Designing a minibinder against an IS66 transposase domain protein

The target was the transposase IS66 central domain-containing protein from Burkholderiaceae.

Target sequence: MFTDVLKSQKNKPSPRVARALEYFQALYQVEALAKGELPDGDTRASYTHRLRQQHTVPLLNTFKAWLDDLAPKVLTLP

Starting binder sequence: MSERSVEEIAEELREILREDGIPVEELSEEDDDDLPDAFEAWSDRLKRVLIASLSGESREEKERTFRLFDAGGRRVIEALREP

The predicted pose of the binder on its target:
Amino acid sequence: MFTDVLKSQKNKPSPRVARALEYFQALYQVEALAKGELPDGDTRASYTHRLRQQHTVPLLNTFKAWLDDLAPKVLTLP
Amino acid sequence: MSERSVEEIAEELREILREDGIPVEELSEEDDDDLPDAFEAWSDRLKRVLIASLSGESREEKERTFRLFDAGGRRVIEALREP
Repeated sequence: MFTDVLKSQKNKPSPRVARALEYFQALYQVEALAKGELPDGDTRASYTHRLRQQHTVPLLNTFKAWLDDLAPKVLTLP
Repeated sequence: MSERSVEEIAEELREILREDGIPVEELSEEDDDDLPDAFEAWSDRLKRVLIASLSGESREEKERTFRLFDAGGRRVIEALREP
């Protein structure tokens, strides 16, 4: 889905749309990685938790910060 | 052919914010059970913000954009809710 949008574009998506797609792609890829091969010493649950803390949490913090900065610039413009 | 890893995408996104001087507040802890609800709230805000940012675009383009992120958001939420 996300890759198809980027590949099929005849007109460039706006920078804001493209960046939002990168956040969604990254978040989904963390989940895909968590379903992959387990490292030694992990259960599925422990591996998923560690990947989410290592990647998803910082991605969501970054996503929130980006939105908090963007929203007032867009929603308050006449 | 290399696709960018999660780490490469995350680093690029952080670098963009750093260059713009946008501070990123780190949460002291995050429960796995809270992640889908947090993302859902921010995804809902994203849809409104993106539509506003596309004010000069056609209704069809706005609707297409909304549906794309609505569908993509559901896929992310569903994945986050699976153990």

All structures and binding effects described here came from computational predictions of the complex, and none was measured.

The first step, Glu26Leu + Leu54His + Ala71Val, was predicted to leave binding about the same. In a binder loop, Leu26 traded a faint contact with target Asn61 for packing against Pro58. On the binder's third helix, Val71 settled against target Met1, but on the second, His54 lost the leucine's contact with target Val17. These small hydrophobic gains and losses may have cancelled, and the starting design remained the incumbent.

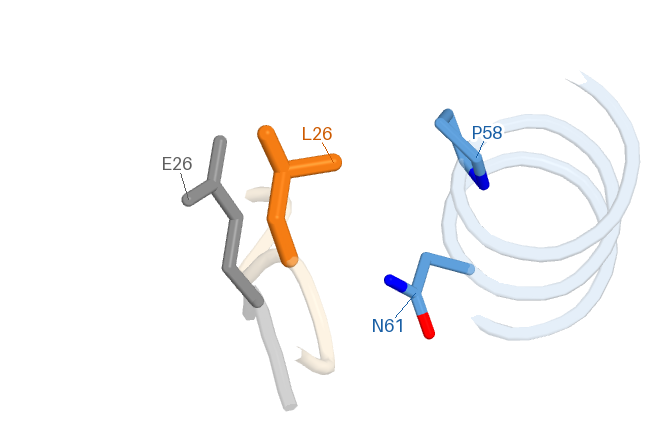
Glu26Leu near target Pro58 and Asn61, with the old side chain in gray, the new one in orange and target residues in blue. Throughout, dashed lines are the polar contacts of just the one model drawn; only those that persist from model to model count as bonds in the text.

Ala41Met + Glu57Arg + Leu80Phe was predicted to boost binding and became the incumbent. Binder positions 41 and 57 had no persistent target contact before or after. Phe80, at the end of the third helix, kept the leucine's packing on target Glu31 and its backbone hydrogen bond to Arg52, while its other packing contact moved from Arg52 to Thr56. Nearby, binder Val76 shifted from target Tyr28 to Phe24, and binder Ala79 picked up Tyr28. The larger ring plausibly seated this helix better, although it was never tested alone.

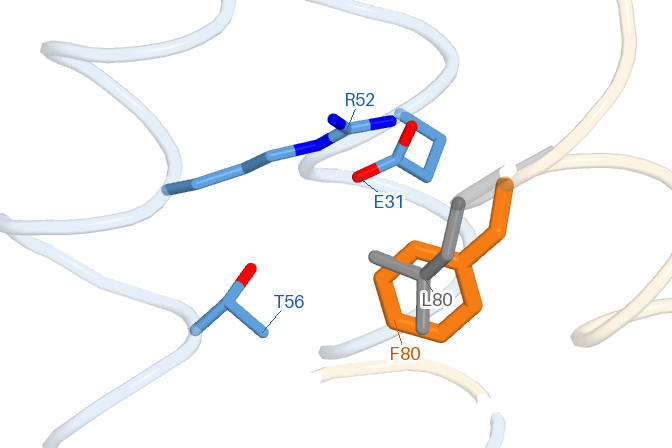
Leu80Phe with target Glu31, Arg52 and Thr56.

With Val49Leu + Gly72Tyr + Pro83Asp, the design was predicted to bind far worse, and it was set aside. Val49, on the second helix, had rested against target Leu70, Ala71 and Val74, whereas Leu49 held no lasting contact. The binder's Tyr72 and Asp83 also lost the marginal contacts of their predecessors. A longer branch at 49, or a ring in place of glycine at 72, may have crowded closely spaced helices.

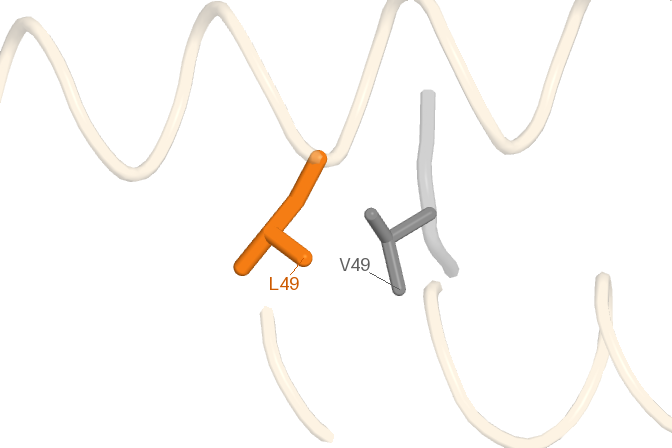
Val49Leu, with the old binder superposed on the new pose and no target residue near enough to draw.

Arg4Lys + Ser43Val was expected to reduce affinity and was not kept. Near the binder's N terminus, Arg4 had formed a salt bridge with target Glu22, but Lys4 only grazed Gln29. Lysine preserves the charge while lacking arginine's reach and broad hydrogen-bonding head. On the second helix, Val43 packed more firmly on target Phe24 than the serine had, apparently without making up the loss.

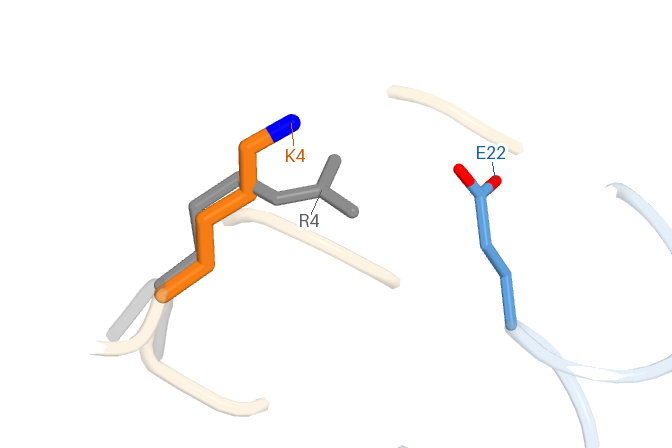
Arg4Lys with target Glu22.

For Ile16Val + Ala79Asp, the prediction was sharply diminished binding, so the incumbent stood. Val16, on the binder's first helix, still lay against target Arg19. Asp79 made a salt bridge with target Lys35 but gave up the alanine's backbone hydrogen bond to that residue and its packing on Tyr28. It also put a carboxylate against target Glu31, where repulsion and the cost of shedding water could outweigh a new ion pair.

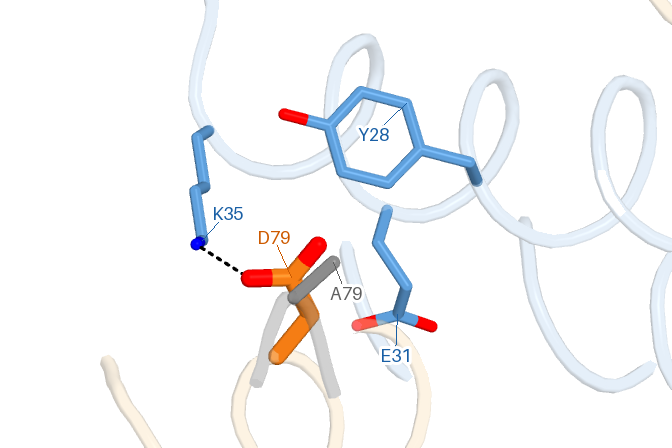
Ala79Asp among target Tyr28, Glu31 and Lys35.

Val6Ile + Leu27Lys made no clear difference to predicted affinity and was not adopted. At the start of the first helix, Ile6 kept the valine's contacts with target Gln29, Val30 and His55, though not Leu33. Lys27, in the following loop, stayed as loosely associated with target Val57 and Asn61 as the leucine had been. Keeping a beta-branched side chain at 6 and changing a peripheral one at 27 seemed to disturb little.

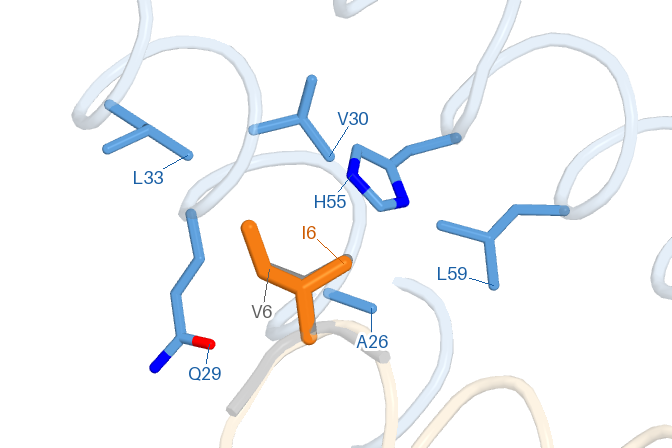
Val6Ile with target Ala26, Gln29, Val30, Leu33, His55 and Leu59.

The design carrying Ser43Leu + Leu68Met + Ala79Trp was predicted to bind about as well as the incumbent, which stayed. Binder Leu43 only brushed target Phe24, and Met68, on the third helix, retained target Leu21 while losing Val5. Trp79 preserved packing on target Tyr28 and Glu31, and its backbone hydrogen bond moved from Lys35 to Arg52. There was evidently room for a large ring here, so size alone was unlikely to explain the earlier result with aspartate.

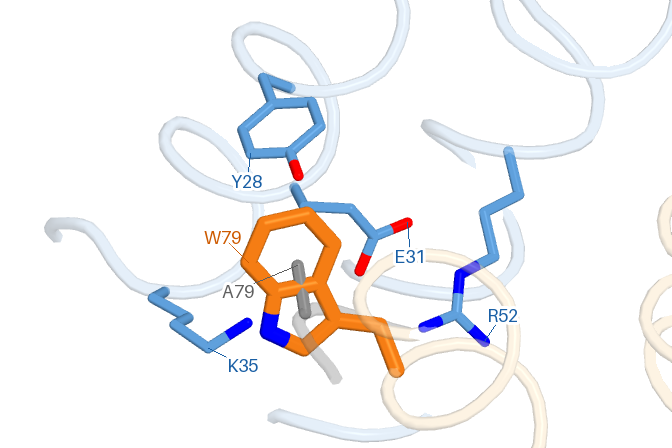
Ala79Trp with target Tyr28, Glu31, Lys35 and Arg52.

Ile22Tyr + Phe39Tyr + Leu54Ile was predicted to diminish binding severely and was discarded. The complex could not be modelled with confidence, leaving only the old contacts to interpret. Binder Ile22 had packed from its loop against target Ala65 and Asp69, while Leu54 had been peripheral. Phe39, on the second helix, had sat among target Phe24, Leu27, Leu60 and Phe63. Such oily surroundings offer a tyrosine hydroxyl no obvious partner, which made that substitution a reasonable suspect.

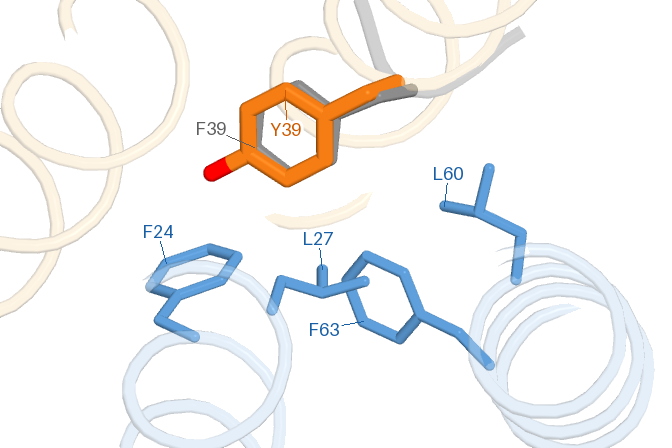
Phe39Tyr and target Phe24, Leu27, Leu60 and Phe63.

Val6Leu + Leu50Tyr was expected to lower affinity, and the incumbent was retained. Leu6 held target Val30 and His55 and reached Ala26, but lost Gln29 and Leu33, while binder Ile9 came away from target Glu22 and Ala26. On the second helix, Tyr50 kept target Val17 but lost Arg16. Leucine branches farther from the backbone than valine or isoleucine and may have fitted less well, though the tyrosine could equally have been responsible.

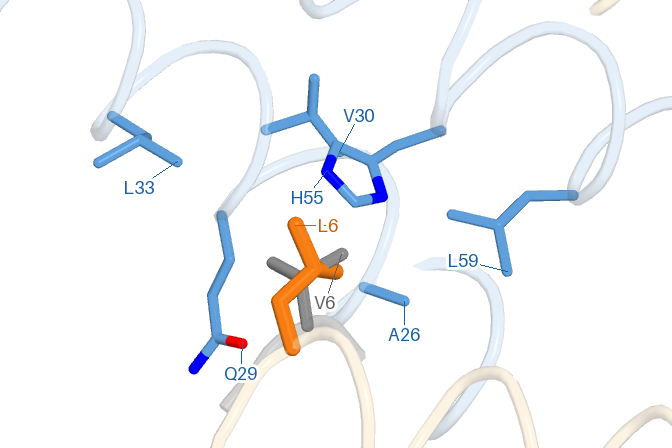
Val6Leu with target Ala26, Gln29, Val30, Leu33, His55 and Leu59.

After Arg75Met + Ala79Pro, both on the third helix, the binder was predicted to bind much worse, and neither substitution was kept. Met75 packed on target Tyr28, which the arginine had only skimmed. Pro79 kept target Glu31 but lost Tyr28 and the backbone hydrogen bond to Lys35. Proline cannot donate the amide hydrogen bond a helix needs, so a distorted helix end was a likely contributor.

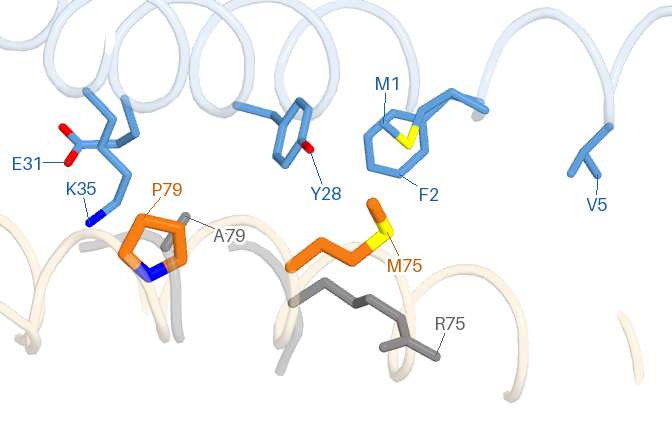
Ala79Pro and Arg75Met with target Met1, Phe2, Val5, Tyr28, Glu31 and Lys35.

Thr65Ala + Glu82Ser was expected to enhance affinity, and the pair was carried forward. On the third helix, Ala65 packed against target Val17, which the threonine had scarcely reached. Alanine is smaller and favors helix, and may have allowed a closer approach. Ser82, in the binder's tail, remained in only glancing contact with target Lys35. Elsewhere, binder Ser53 gained a hydrogen bond to target Arg16 and binder Ser43 packed on Phe24, although binder Leu46 lost target Ala20 and Phe24.

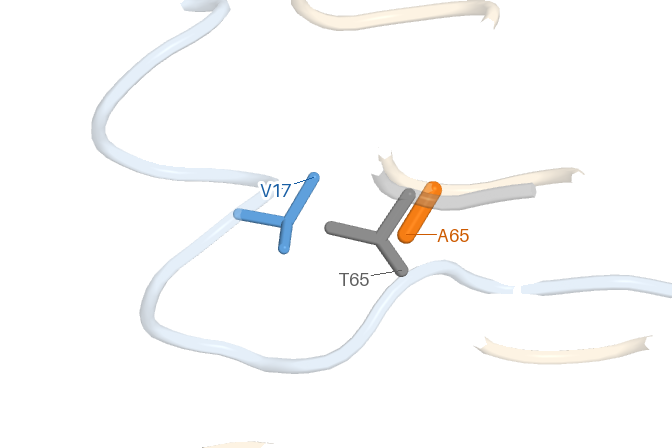
Thr65Ala beside target Val17.

Glu26Gln + Phe39Ser + Arg64Pro brought a steep fall in predicted binding and was dropped. No reliable arrangement of the complex emerged. Binder Glu26 had been marginal, but serine at 39 removed the ring from the target's hydrophobic cluster around Phe24 and Leu60. Proline at 64 removed a side chain that had hydrogen-bonded to the backbone of target Asn11, and probably strained the third helix too. Either could have accounted for the result.

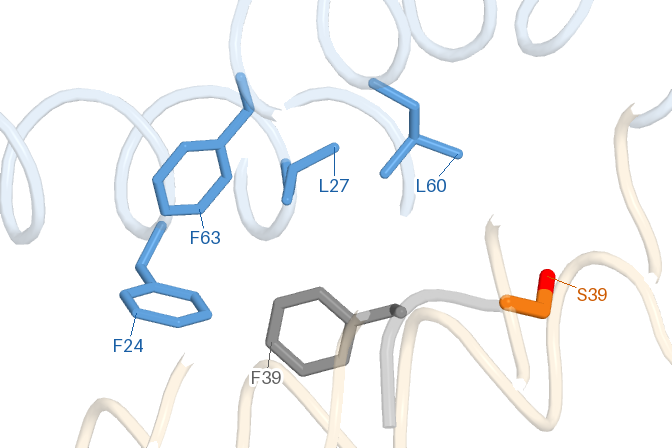
Phe39Ser and target Phe24, Leu27, Leu60 and Phe63.

Predicted binding was essentially unchanged by Glu30Leu + Trp42Leu + Ala65Thr, so the incumbent stayed. In the binder's loop, Leu30 kept the backbone hydrogen bond to target Gln53 but lost Val57. Leu42, on the second helix, covered target Leu60, Phe63 and Lys64 as the tryptophan had, and added Leu67, suggesting that this site needed a hydrophobic side chain but not necessarily a ring. Restoring Thr65 loosened the contact with target Val17 without a net penalty in this combination, which left the alanine's own contribution uncertain.

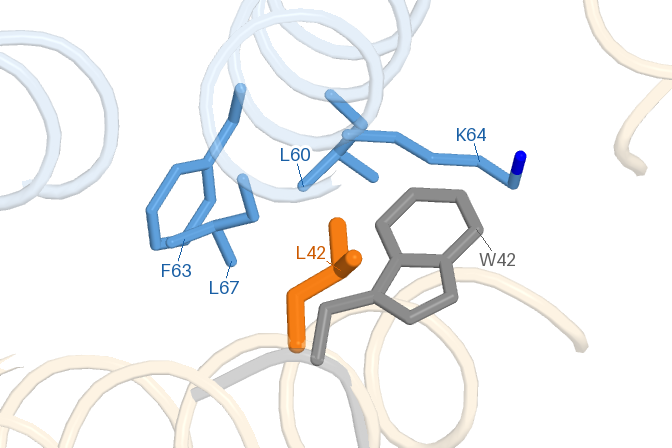
Trp42Leu with target Leu60, Phe63, Lys64 and Leu67.

Asp32Lys + Arg75Leu was expected to reduce affinity greatly and was rejected. Asp32, at the start of the second helix, had hydrogen-bonded to target His49 and formed a salt bridge with Arg52. In this incumbent, Arg75 had packed on target Phe2 and Tyr28 and hydrogen-bonded to the latter. Neither replacement held a stable contact, and the binder shifted on the target. Lysine facing Arg52 would turn attraction into repulsion, and leucine could not supply the arginine's hydrogen bond.

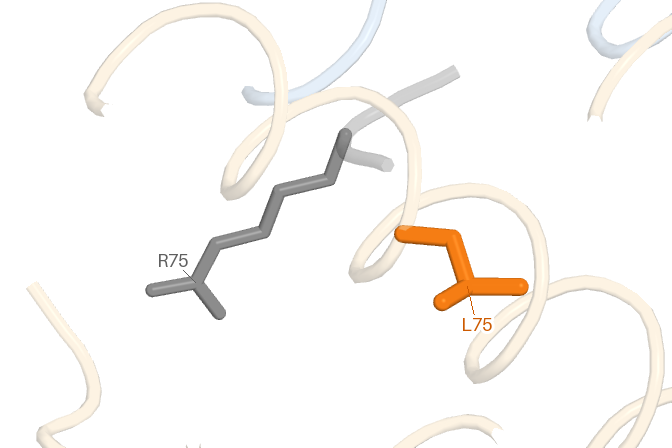
Arg75Leu, with the old binder superposed on the new pose and no target residue close enough to show.

The combination Glu30Ile + Ser53Asp + Gly73Arg was predicted to bind better and became the incumbent. Ile30 preserved both the backbone hydrogen bond to target Gln53 and the packing on Val57. At the far end of the second helix, Asp53 turned the serine's hydrogen bond with target Arg16 into a salt bridge while staying against Val74. Arg73, on the third helix, packed on target Phe24, which the glycine had hardly contacted. Binder Asp20 also gained a salt bridge with target Arg19, although binder Asp32 lost its own with Arg52. Better charge pairing and fuller cover of Phe24 may both have helped.

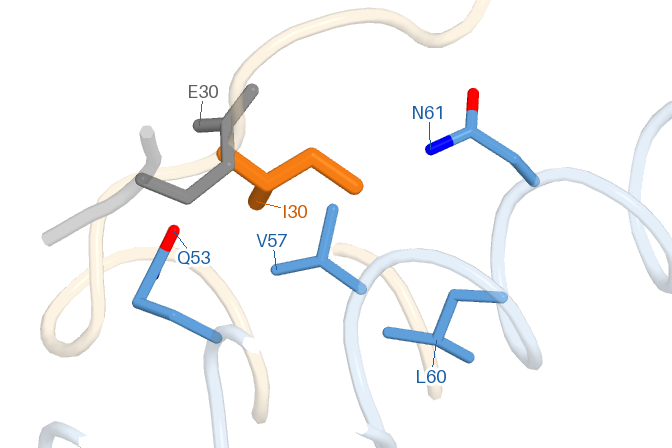
Glu30Ile with target Gln53, Val57, Leu60 and Asn61.

Arg4Val + Leu13Val + Ile22Met was predicted to diminish binding and was not retained. Val4 lost the salt bridge to target Glu22 and the backbone hydrogen bond to Gln29. On the first helix, Val13 met target His55 and Leu59 instead of Glu22 and Tyr23, and binder Val6 changed partners too, suggesting that the helix had slid. Met22 kept target Ala65 but lost Trp66 and Asp69. As with lysine earlier, replacing Arg4 coincided with a missing salt bridge and a poorer prediction.

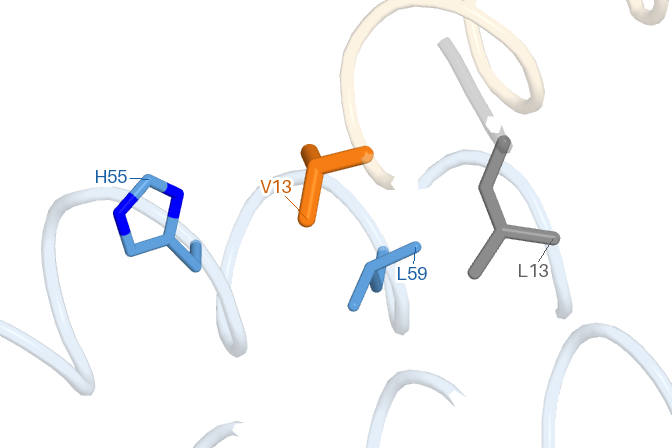
Leu13Val with target His55 and Leu59, the old binder superposed on the new pose.

Glu7Tyr + Glu26Ser + Asp53Tyr was expected to cut affinity heavily, leaving the incumbent in place. On the first helix, Tyr7 touched target His55 more lightly than the glutamate had, and Ser26 lost its loop position's faint contact with target Asn61. Tyr53 packed on target Arg16 and Leu70 and hydrogen-bonded to the Leu70 backbone, but forfeited the salt bridge and the contact with Val74. Binder Val49 lost Val74 as well, so the bulky ring may have pushed this end of the helix outward.

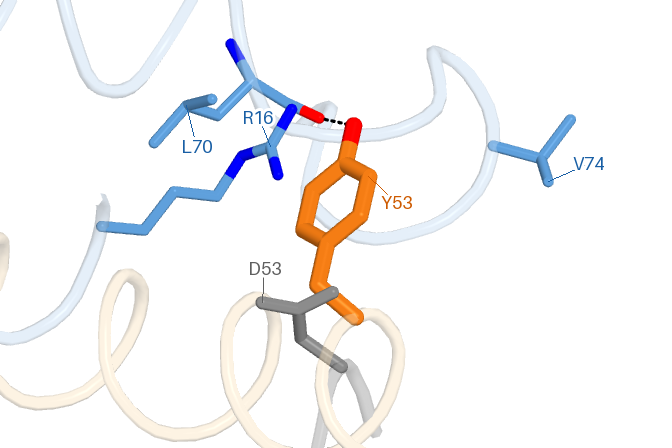
Asp53Tyr with target Arg16, Leu70 and Val74.

With Leu17Met + Leu35Asp + Leu46Phe, the binder was predicted to bind far worse, and the substitutions were discarded. Met17, on the first helix, added target Tyr23 to Thr62 and Trp66. Phe46, on the second, added target Ala20 and Leu70 to Phe63, Trp66 and Leu67. Asp35 kept target Thr56 but exchanged Arg52 for Leu60, placing a charge against a hydrophobic side chain. Nearby, binder Ile30 lost its backbone hydrogen bond to target Gln53, and binder Asp32 its packing on His49. A poorly solvated aspartate or an oversized ring could have outweighed the extra packing.

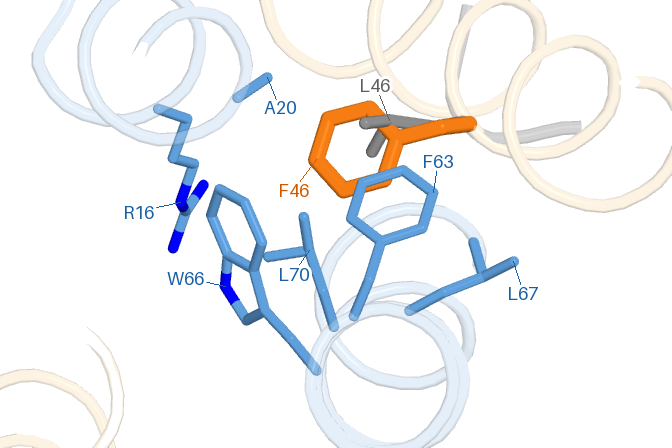
Leu46Phe with target Arg16, Ala20, Phe63, Trp66, Leu67 and Leu70.

The best design overall carried Glu30Ile + Ala41Met + Ser53Asp + Glu57Arg + Thr65Ala + Gly73Arg + Leu80Phe + Glu82Ser. It was predicted to bind far better than the starting design, with a confidently modelled interface.

Final binder sequence: MSERSVEEIAEELREILREDGIPVEELSEIDDDDLPDAFEMWSDRLKRVLIADLSGRSREEKERAFRLFDAGRRRVIEAFRSP

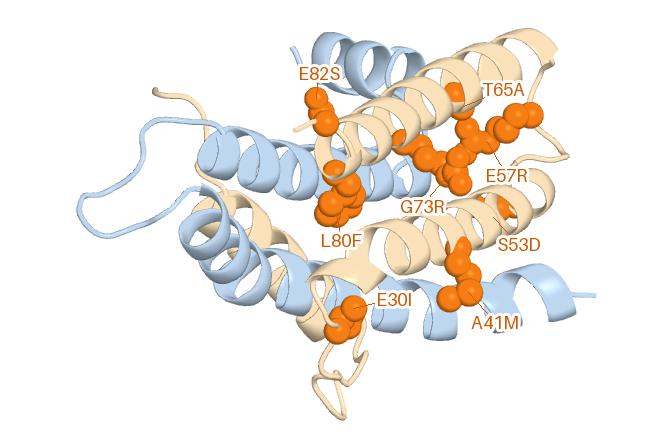
The final complex, with the target in pale blue, the binder in pale orange and side chains that differ from the start as orange spheres.

Because substitutions always came in groups, the preferences at single positions remained inferences. The predictions favored a hydrophobic second helix, with Phe39 against target Phe24, Leu27 and Leu60, tryptophan or leucine at 42 and leucine at 46 over target Phe63 and Leu67, and a compact Val49 beside target Leu70 and Val74. On the first helix they favored valine or isoleucine at 6 and leucine at 13. On the third they favored a small Ala65 at target Val17, Arg73 over Phe24 and Phe80 against Glu31 and Thr56.

Around this packing, the predictions favored complementary polar partners: binder Arg4 for target Glu22, Asp20 for Arg19, Asp32 for His49, Asp53 for Arg16 and Arg75 for Tyr28. They argued against prolines in the third helix, aspartate at binder positions 35 or 79, a positive charge at 32, hydroxyl-bearing replacements for Phe39 and extra bulk at 49 or 53. New contacts did little for predicted binding when they came at the expense of established packing or charge pairs.